# Mutating a two-helix minibinder against a Cellulomonas MarR regulator

A histidine stands near one end of a helical site on this target, a DNA-binding MarR family transcriptional regulator from Cellulomonas. Beyond it, alanines and a leucine form a nonpolar patch bordered by acidic side chains.

Target sequence: MADRITVTLHELVALLDAYADDVLRAEHAITFGDYRYLATLAELDRPDITELARCLMLTKAAVSKHLPSLEARGWVERSADPAHGRRVVVGLTPAGVRVVDEAGGRLDADFAATFTGGHPPLDLDALHAGLRTAVVRVQEKLGGPPPR

Starting binder, 64 residues: MTEEERREAEAAVAANEFAVPIYNRLMSRFTAGTPRARRIIAFGQRKKEHAERMIRKYSRLLAA

A model of the two together, with the target as the first chain:
Amino acid sequence: MADRITVTLHELVALLDAYADDVLRAEHAITFGDYRYLATLAELDRPDITELARCLMLTKAAVSKHLPSLEARGWVERSADPAHGRRVVVGLTPAGVRVVDEAGGRLDADFAATFTGGHPPLDLDALHAGLRTAVVRVQEKLGGPPPR
Amino acid sequence: MTEEERREAEAAVAANEFAVPIYNRLMSRFTAGTPRARRIIAFGQRKKEHAERMIRKYSRLLAA
């Protein structure tokens, strides 16, 4: 079986996700799946449901069905957009922000240490730059505007 | 079903069919020798089972 870069990338992501799920459950009482909602909300800053679903690669129906459980946990809230009275936006509560900040920082530190802790250590800056370049090139191939 | 809904369902089947072997390989990298290894295997099993359920769900919708 050929060793393909795309298979390697998917396997790496699956391993990272499994580790994150383990840490998140033990230290923050949150699953990786739920954490992905919170982390995405932190990056998008009060998106509407359409934007959130697009970024999560889920349907609007699936997102709408899942949000009540995150609200019940006290991590997210929904509200009307003051500038667009019929538009519903989703944001993090202070508790949701704390989970993202603490867990995200913990995971970032763990992954950085893991990647650099071998002998010889991986060059994280070179790896990140190469991966970022690849993202841009694939976006352009798919007809997206170049990020310049 | 709208054309957009059909495209979404087809994409969901394809994505989940692709995911199953990834989680099988994830689980195969570990033996249940430590509590962490057992939890990683359990994570992989949950993700695989979810993908299989999504394949069945969307395949049924596409057949209707």
């Amino acid at each position: 079986m050929a060793d393909r870069i795309t298979v390697t990338l998917h396997e790496l992501v699956a391993l990272l996700d499994a580790y994150a799920d383990d840490v998140l459950r033990a230290e923050h009482a949150i699953t990786f799946g739920d954490y992905r909602y919170l982390a995405t909300l932190a990056e998008l800053d009060r998106p509407d449901i359409t934007e959130l679903a697009r970024c999560l690669m889920l349907t609007k129906a699936a997102v709408s069905k899942h949000l009540p459980s995150l609200e019940a946990r006290g991590w997210v809230e929904r509200s009307a957009d003051p500038a667009h009275g019929r538009r519903v936006v989703v944001g993090l509560t202070p508790a949701g922000v704390r989970v993202v900040d603490e867990a995200g920082g913990r995971l970032d530190a763990d992954f950085a240490a893991t990647f650099t802790g071998g002998h010889p250590p991986l060059d994280l800056d070179a790896l990140h730059a190469g991966l970022r370049t690849a993202v841009v090139r694939v976006q352009e191939k798919l007809g997206g505007p170049p990020p310049r | 079903m709208t054309e957009e809904e059909r495209r979404e369902a087809e994409a969901a089947v394809a994505a989940n069919e692709f995911a199953v072997p990834i989680y099988n390989r994830l689980m195969s990298r570990f033996t249940a020798g430590t509590p962490r290894a057992r939890r990683i295997i359990a994570f992989g099993q949950r993700k695989k089972e979810h993908a299989e359920r999504m394949i069945r769900k969307y395949s049924r919708l596409l057949a209707a």

All structures and outcomes here come from computational prediction, and real binding may differ. Each step mutates the parent sequence, meaning the best design so far. Residues belong to the binder unless identified as the target's.

## Step 1: R25L and L26F

What happens when helix 1 takes R25L and L26F?

Prediction: The variant is a poorer predicted binder and is dropped. Phe26 reaches the target's Ala14, Leu15 and Ala18, where Leu26 meets only Leu15. Leu25 still touches the target's Glu11 but cannot form arginine's salt bridge. The lost charge pair may outweigh the wider contact, though either mutation could be responsible.

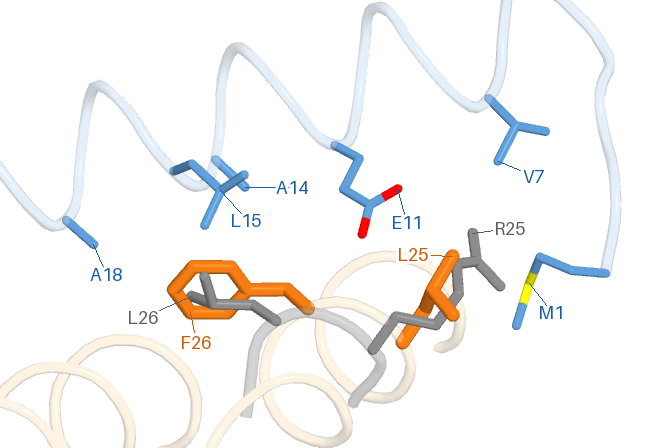
R25L and L26F near the target's Glu11, Ala14, Leu15 and Ala18, with old side chains gray, new ones orange and target residues blue. Dashes in these pictures mark polar contacts in a single prediction; the description keeps to bonds found in a majority of the models.

## Step 2: R36K and R46Q

How do R36K and R46Q affect helix 2?

Prediction: They give a poorer predicted binder, so the parent sequence stays. Arg36 lies against the target's Tyr19 and forms a salt bridge with its Asp22, while Arg46 pairs with its Asp21. Lysine keeps the charge in a smaller group, and glutamine removes it. The variant cannot be placed reliably, so its contacts are unknown.

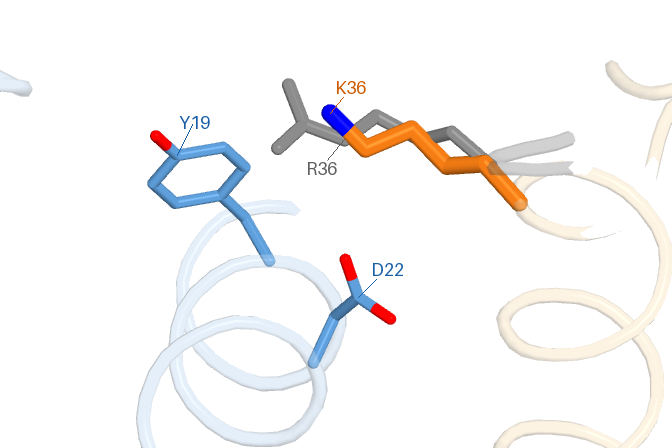
R36K beside the target's Tyr19 and Asp22.

## Step 3: A32P

What does A32P do in the loop between the helices?

Prediction: The result is a comparable predicted binder, and Ala32 stays. Neither residue makes lasting contact with the target. Proline restricts the backbone, which this loop seems to tolerate without benefit.

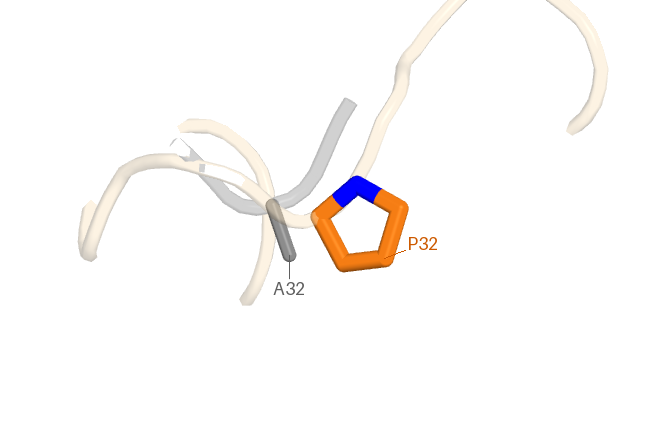
A32P, with no target residue near enough to draw.

## Step 4: E10R and A19M

How does the design respond to E10R and A19M in helix 1?

Prediction: It is a better predicted binder and becomes the parent sequence. Met19 reaches the target's His10, which Ala19 does not, and Ile22 gains contact with the target's Glu11. A long, flexible methionine plausibly suits the histidine ring. Position 10 has no stable contact before or after, but its charge reversal could also contribute.

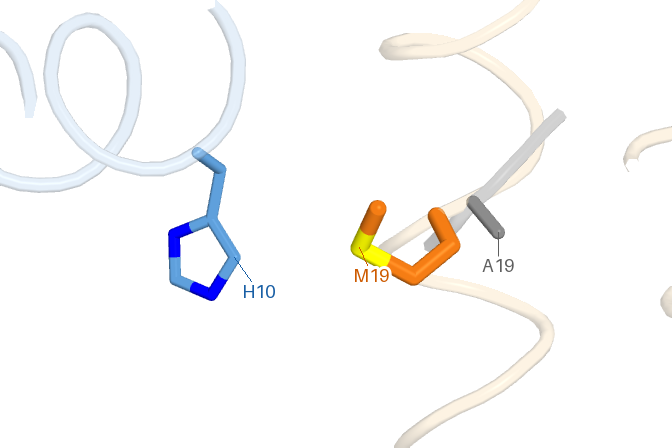
A19M beside the target's His10.

## Step 5: F30L and R46A

What follows from F30L in the loop and R46A in helix 2?

Prediction: A poorer predicted binder results, and both mutations are discarded. Leu30 loses phenylalanine's contact with the target's Leu15. Ala46 gives up the salt bridge to the target's Asp21, though it also removes a positive charge near the target's Arg25. New contacts from Ile22 and Leu26, to the target's Val7 and Ala14 respectively, apparently do not compensate.

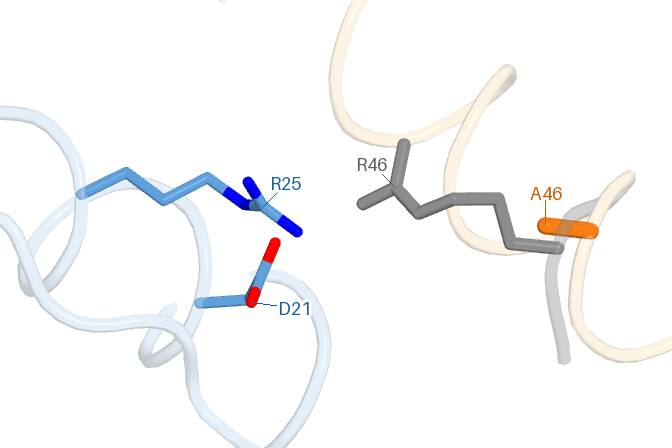
R46A near the target's Asp21 and Arg25.

## Step 6: L26V

What is the effect of L26V in helix 1?

Prediction: As a predicted binder, the variant is about level with the parent sequence, which is retained. Valine preserves leucine's contact with the target's Leu15, and Tyr23 now meets the target's Ala14. A smaller nonpolar side chain seems sufficient here.

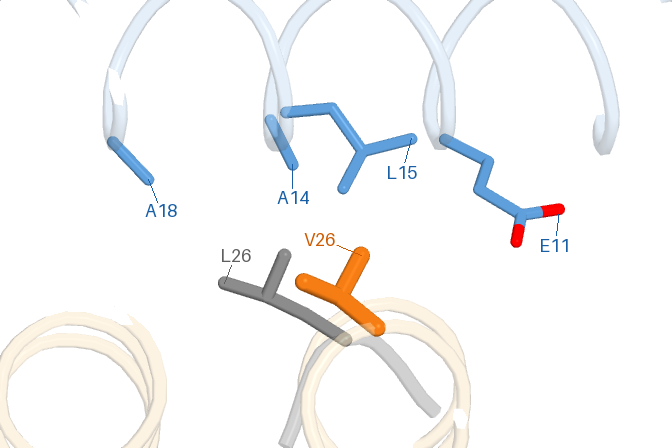
L26V among the target's Glu11, Ala14, Leu15 and Ala18.

## Step 7: M19V and R36N

How does the binder fare with M19V in helix 1 and R36N in helix 2?

Prediction: It is a much poorer predicted binder and is set aside. Met19 normally touches the target's His10, and Arg36 pairs with its Asp22. Valine is shorter and asparagine is uncharged, so both ends of the interface may weaken together. The variant's position on the target is too uncertain to confirm this.

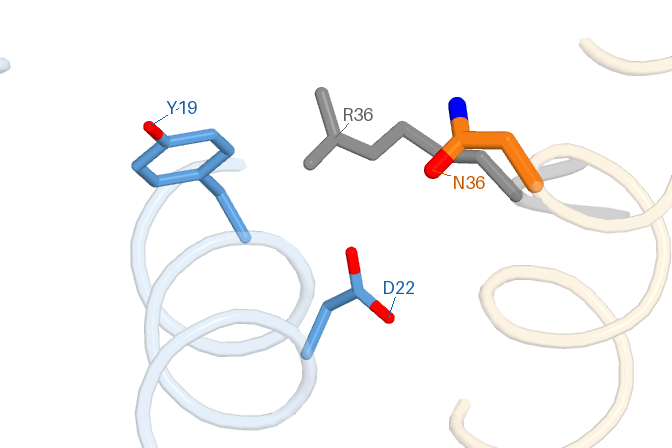
R36N near the target's Tyr19 and Asp22.

## Step 8: L26A and R36E

What comes of pairing L26A in helix 1 with R36E in helix 2?

Prediction: The pair makes a poorer predicted binder and is not kept. Ala26 still touches the target's Leu15, but Glu36 loses the salt bridge to the target's Asp22, which would tend to repel it. Tyr23 gains contact with the target's Ala14, and Arg39 settles against that aspartate. Charge reversal is a likely cause, although the smaller Ala26 may share the cost.

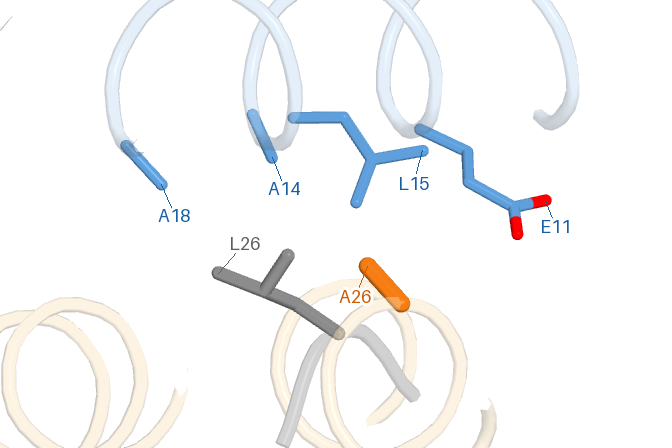
L26A facing the target's Glu11, Ala14, Leu15 and Ala18.

## Step 9: F43K and Y58F

What do F43K and Y58F do to helix 2?

Prediction: This variant is a far poorer predicted binder, leaving the parent sequence in place. Phe43 covers the target's Asp17, Ala18 and Asp21, whereas Tyr58 only grazes the target's Thr59. Lysine might seem suited to the aspartates, yet no dependable bound arrangement emerges. Loss of the broad ring is the likelier explanation, though it is not tested alone.

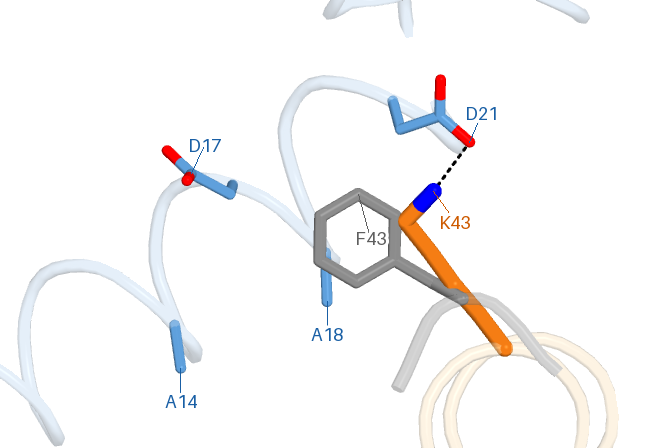
F43K near the target's Ala14, Asp17, Ala18 and Asp21.

## Step 10: A37G

How does A37G in helix 2 compare?

Prediction: It is a similar predicted binder, so Ala37 remains. Neither side chain holds a contact with the target. Glycine usually makes a helix less stable, but no cost is apparent here.

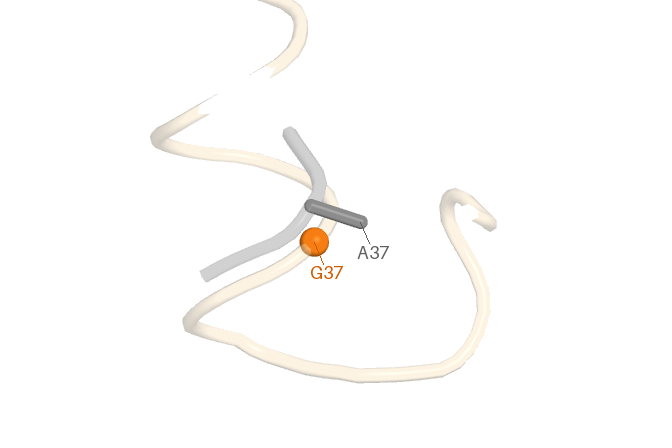
A37G, with no target residue within drawing range.

## Step 11: F18Y and R39M

What happens with F18Y in helix 1 and R39M in helix 2?

Prediction: The design is a much poorer predicted binder, and neither mutation survives. Tyr18 keeps the contact with the target's His10 and adds a hydrogen bond to its Thr6. Met39 touches the target's Asp22 but cannot replace arginine's salt bridge. That loss may dominate, or the added hydroxyl may carry its own cost.

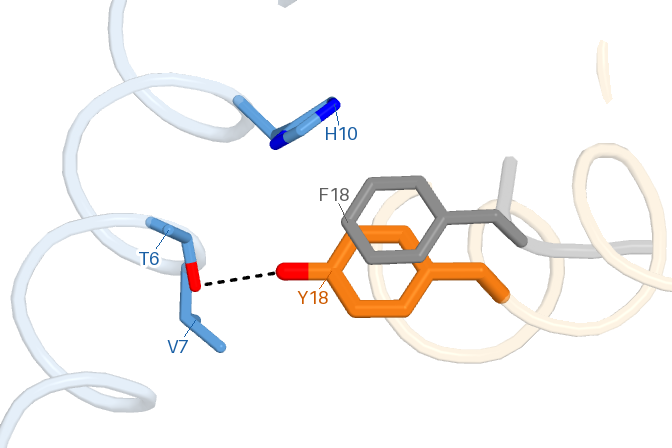
F18Y beside the target's Thr6, Val7 and His10.

## Step 12: R25L and R36I

How do R25L and R36I, one in each helix, change the result?

Prediction: They yield a poorer predicted binder and are dropped. Leu25 rests against the target's Glu11 and Ile36 just brushes its Asp22, where the arginines form salt bridges. Ile22 also loses that glutamate, while Leu26 gains the target's Ala14 and Arg39 lies against Asp22 of the target. Nonpolar contact appears a weak substitute for charge pairing at these acids.

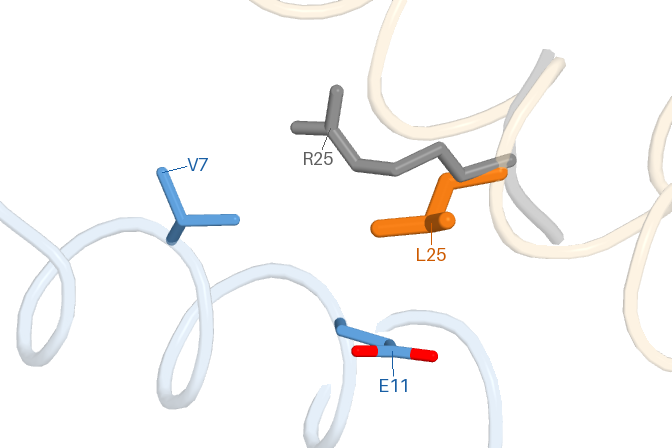
R25L near the target's Val7 and Glu11.

## Step 13: T31D and A37G

What results from T31D in the loop together with A37G in helix 2?

Prediction: Together they make a better predicted binder, the new parent sequence. Neither position has a lasting target contact before or after, so contacts do not explain the gain. A37G alone changes little in step 10, which points to Asp31 or the combination, perhaps acting through loop shape.

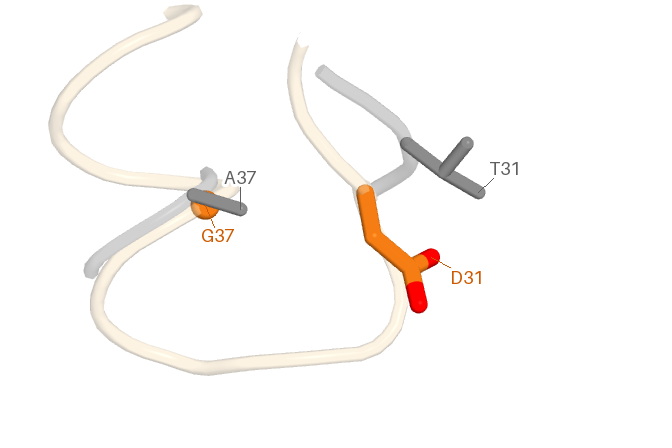
T31D and A37G, with no target residue close enough to show.

## Step 14: G44L

What does G44L do in helix 2?

Prediction: The variant is a better predicted binder, and Leu44 is carried forward. It lightly touches the target's Ala14, where glycine has no stable contact. Leu26 also gains the target's Glu11, and Phe43 gains the target's Phe32. Leucine favors a helix more than glycine does, so it may help by steadying its neighbors as well as filling space.

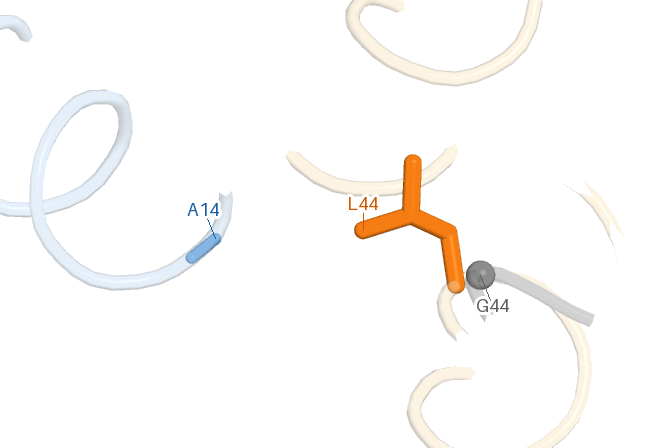
G44L beside the target's Ala14.

## Step 15: F43W

How does F43W in helix 2 fare?

Prediction: It is a roughly equal predicted binder, and Phe43 stays. Tryptophan still covers the target's Asp17, Ala18 and Asp21 but loses its Phe32, and Arg46 no longer pairs with the target's Asp21. The larger ring seems to be accommodated, and that salt bridge may be dispensable in this setting.

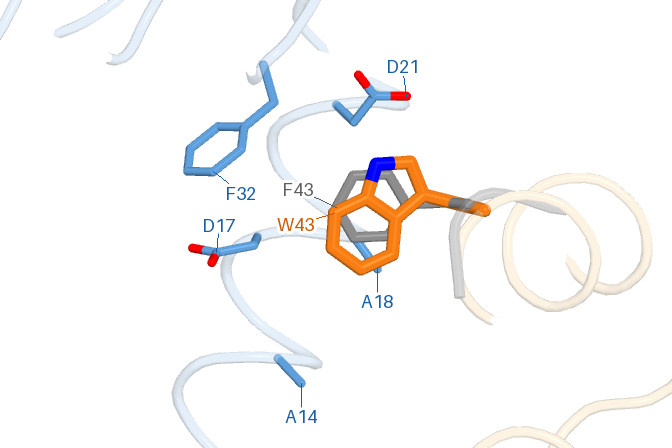
F43W among the target's Ala14, Asp17, Ala18, Asp21 and Phe32.

## Step 16: M19L and F43Y

What changes with M19L in helix 1 and F43Y in helix 2?

Prediction: The variant is neither a better nor a poorer predicted binder to any clear degree, so the parent sequence stands. Leu19 maintains contact with the target's His10. Tyr43 covers the target's Asp17, Ala18 and Asp21, though no longer its Phe32. Both mutations keep the general character of the original side chain, which probably explains the tolerance.

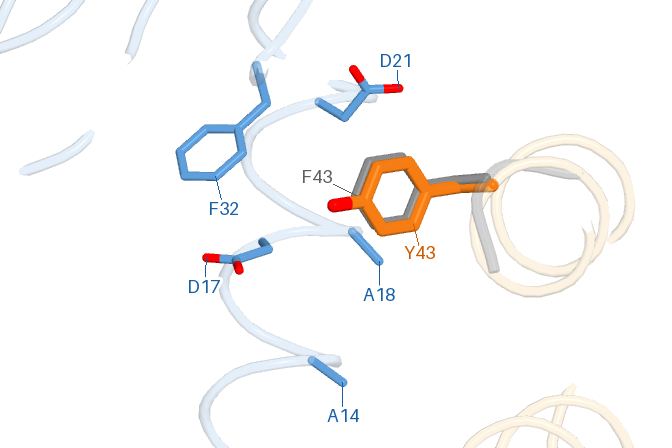
F43Y near the target's Ala14, Asp17, Ala18, Asp21 and Phe32.

## Step 17: R25N and F43A

What is the outcome of R25N in helix 1 with F43A in helix 2?

Prediction: This is a poorer predicted binder and is not adopted. Asn25 only skims the target's Glu11, without a salt bridge, and Ala43 retains just the target's Ala18 from the patch the ring covers. Arg36 also loses its salt bridge. Tyr23, Arg39 and Leu44 pick up the target's Ala14, Asp22 and Ala18 respectively, apparently too little to offset these losses.

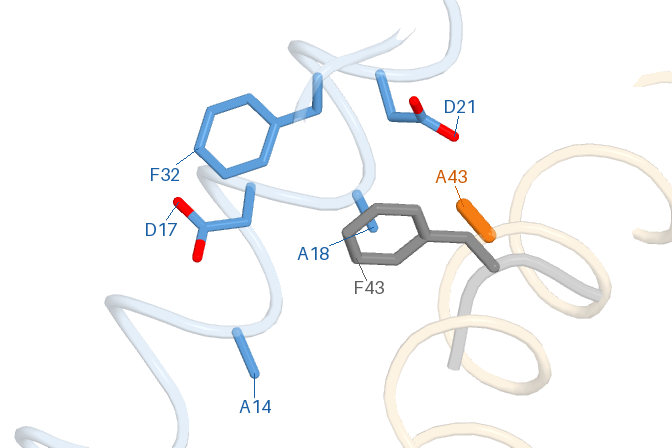
F43A facing the target's Ala14, Asp17, Ala18, Asp21 and Phe32.

## The final design

The best design comes from step 14 and carries E10R, A19M, T31D, A37G and G44L. It is a far better predicted binder than the start, and its interface is modelled with confidence.

Final sequence: MTEEERREARAAVAANEFMVPIYNRLMSRFDAGTPRGRRIIAFLQRKKEHAERMIRKYSRLLAA

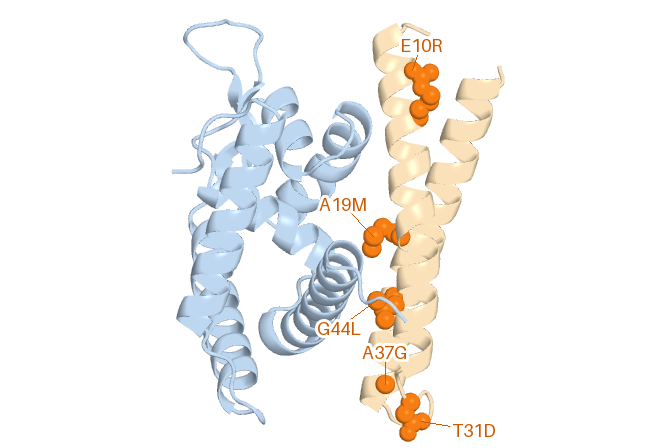
The final complex, with the target pale blue, the binder pale orange and side chains that differ from the start as orange spheres.

## What this target wants from a binder

The predictions favor a nonpolar core flanked by positive charges. Phe18, Met19 and Ile22 gather around the target's His10, Leu26 and Phe30 meet its Leu15, and Ile40 and Phe43 cover its Ala18. Position 43 appears to need an aromatic ring, with phenylalanine, tryptophan and tyrosine all accommodated. Position 19 suits methionine or leucine, and position 26 leucine or valine. Leucine is preferred to glycine at 44, and Asp31 with Gly37 helps without direct contact.

Arginines answer the target's acids: Arg25 and Arg29 pair with its Glu11, Arg36 and Arg39 with its Asp22, and Arg46 with its Asp21. Every variant that replaces one is a poorer predicted binder, although each includes a second mutation and Arg29 is untested. The predictions therefore favor keeping these arginines, avoiding an acid opposite the target's Asp22, and avoiding lysine or alanine at 43. They also caution against trading a charge pair for extra nonpolar contact or a new hydrogen bond.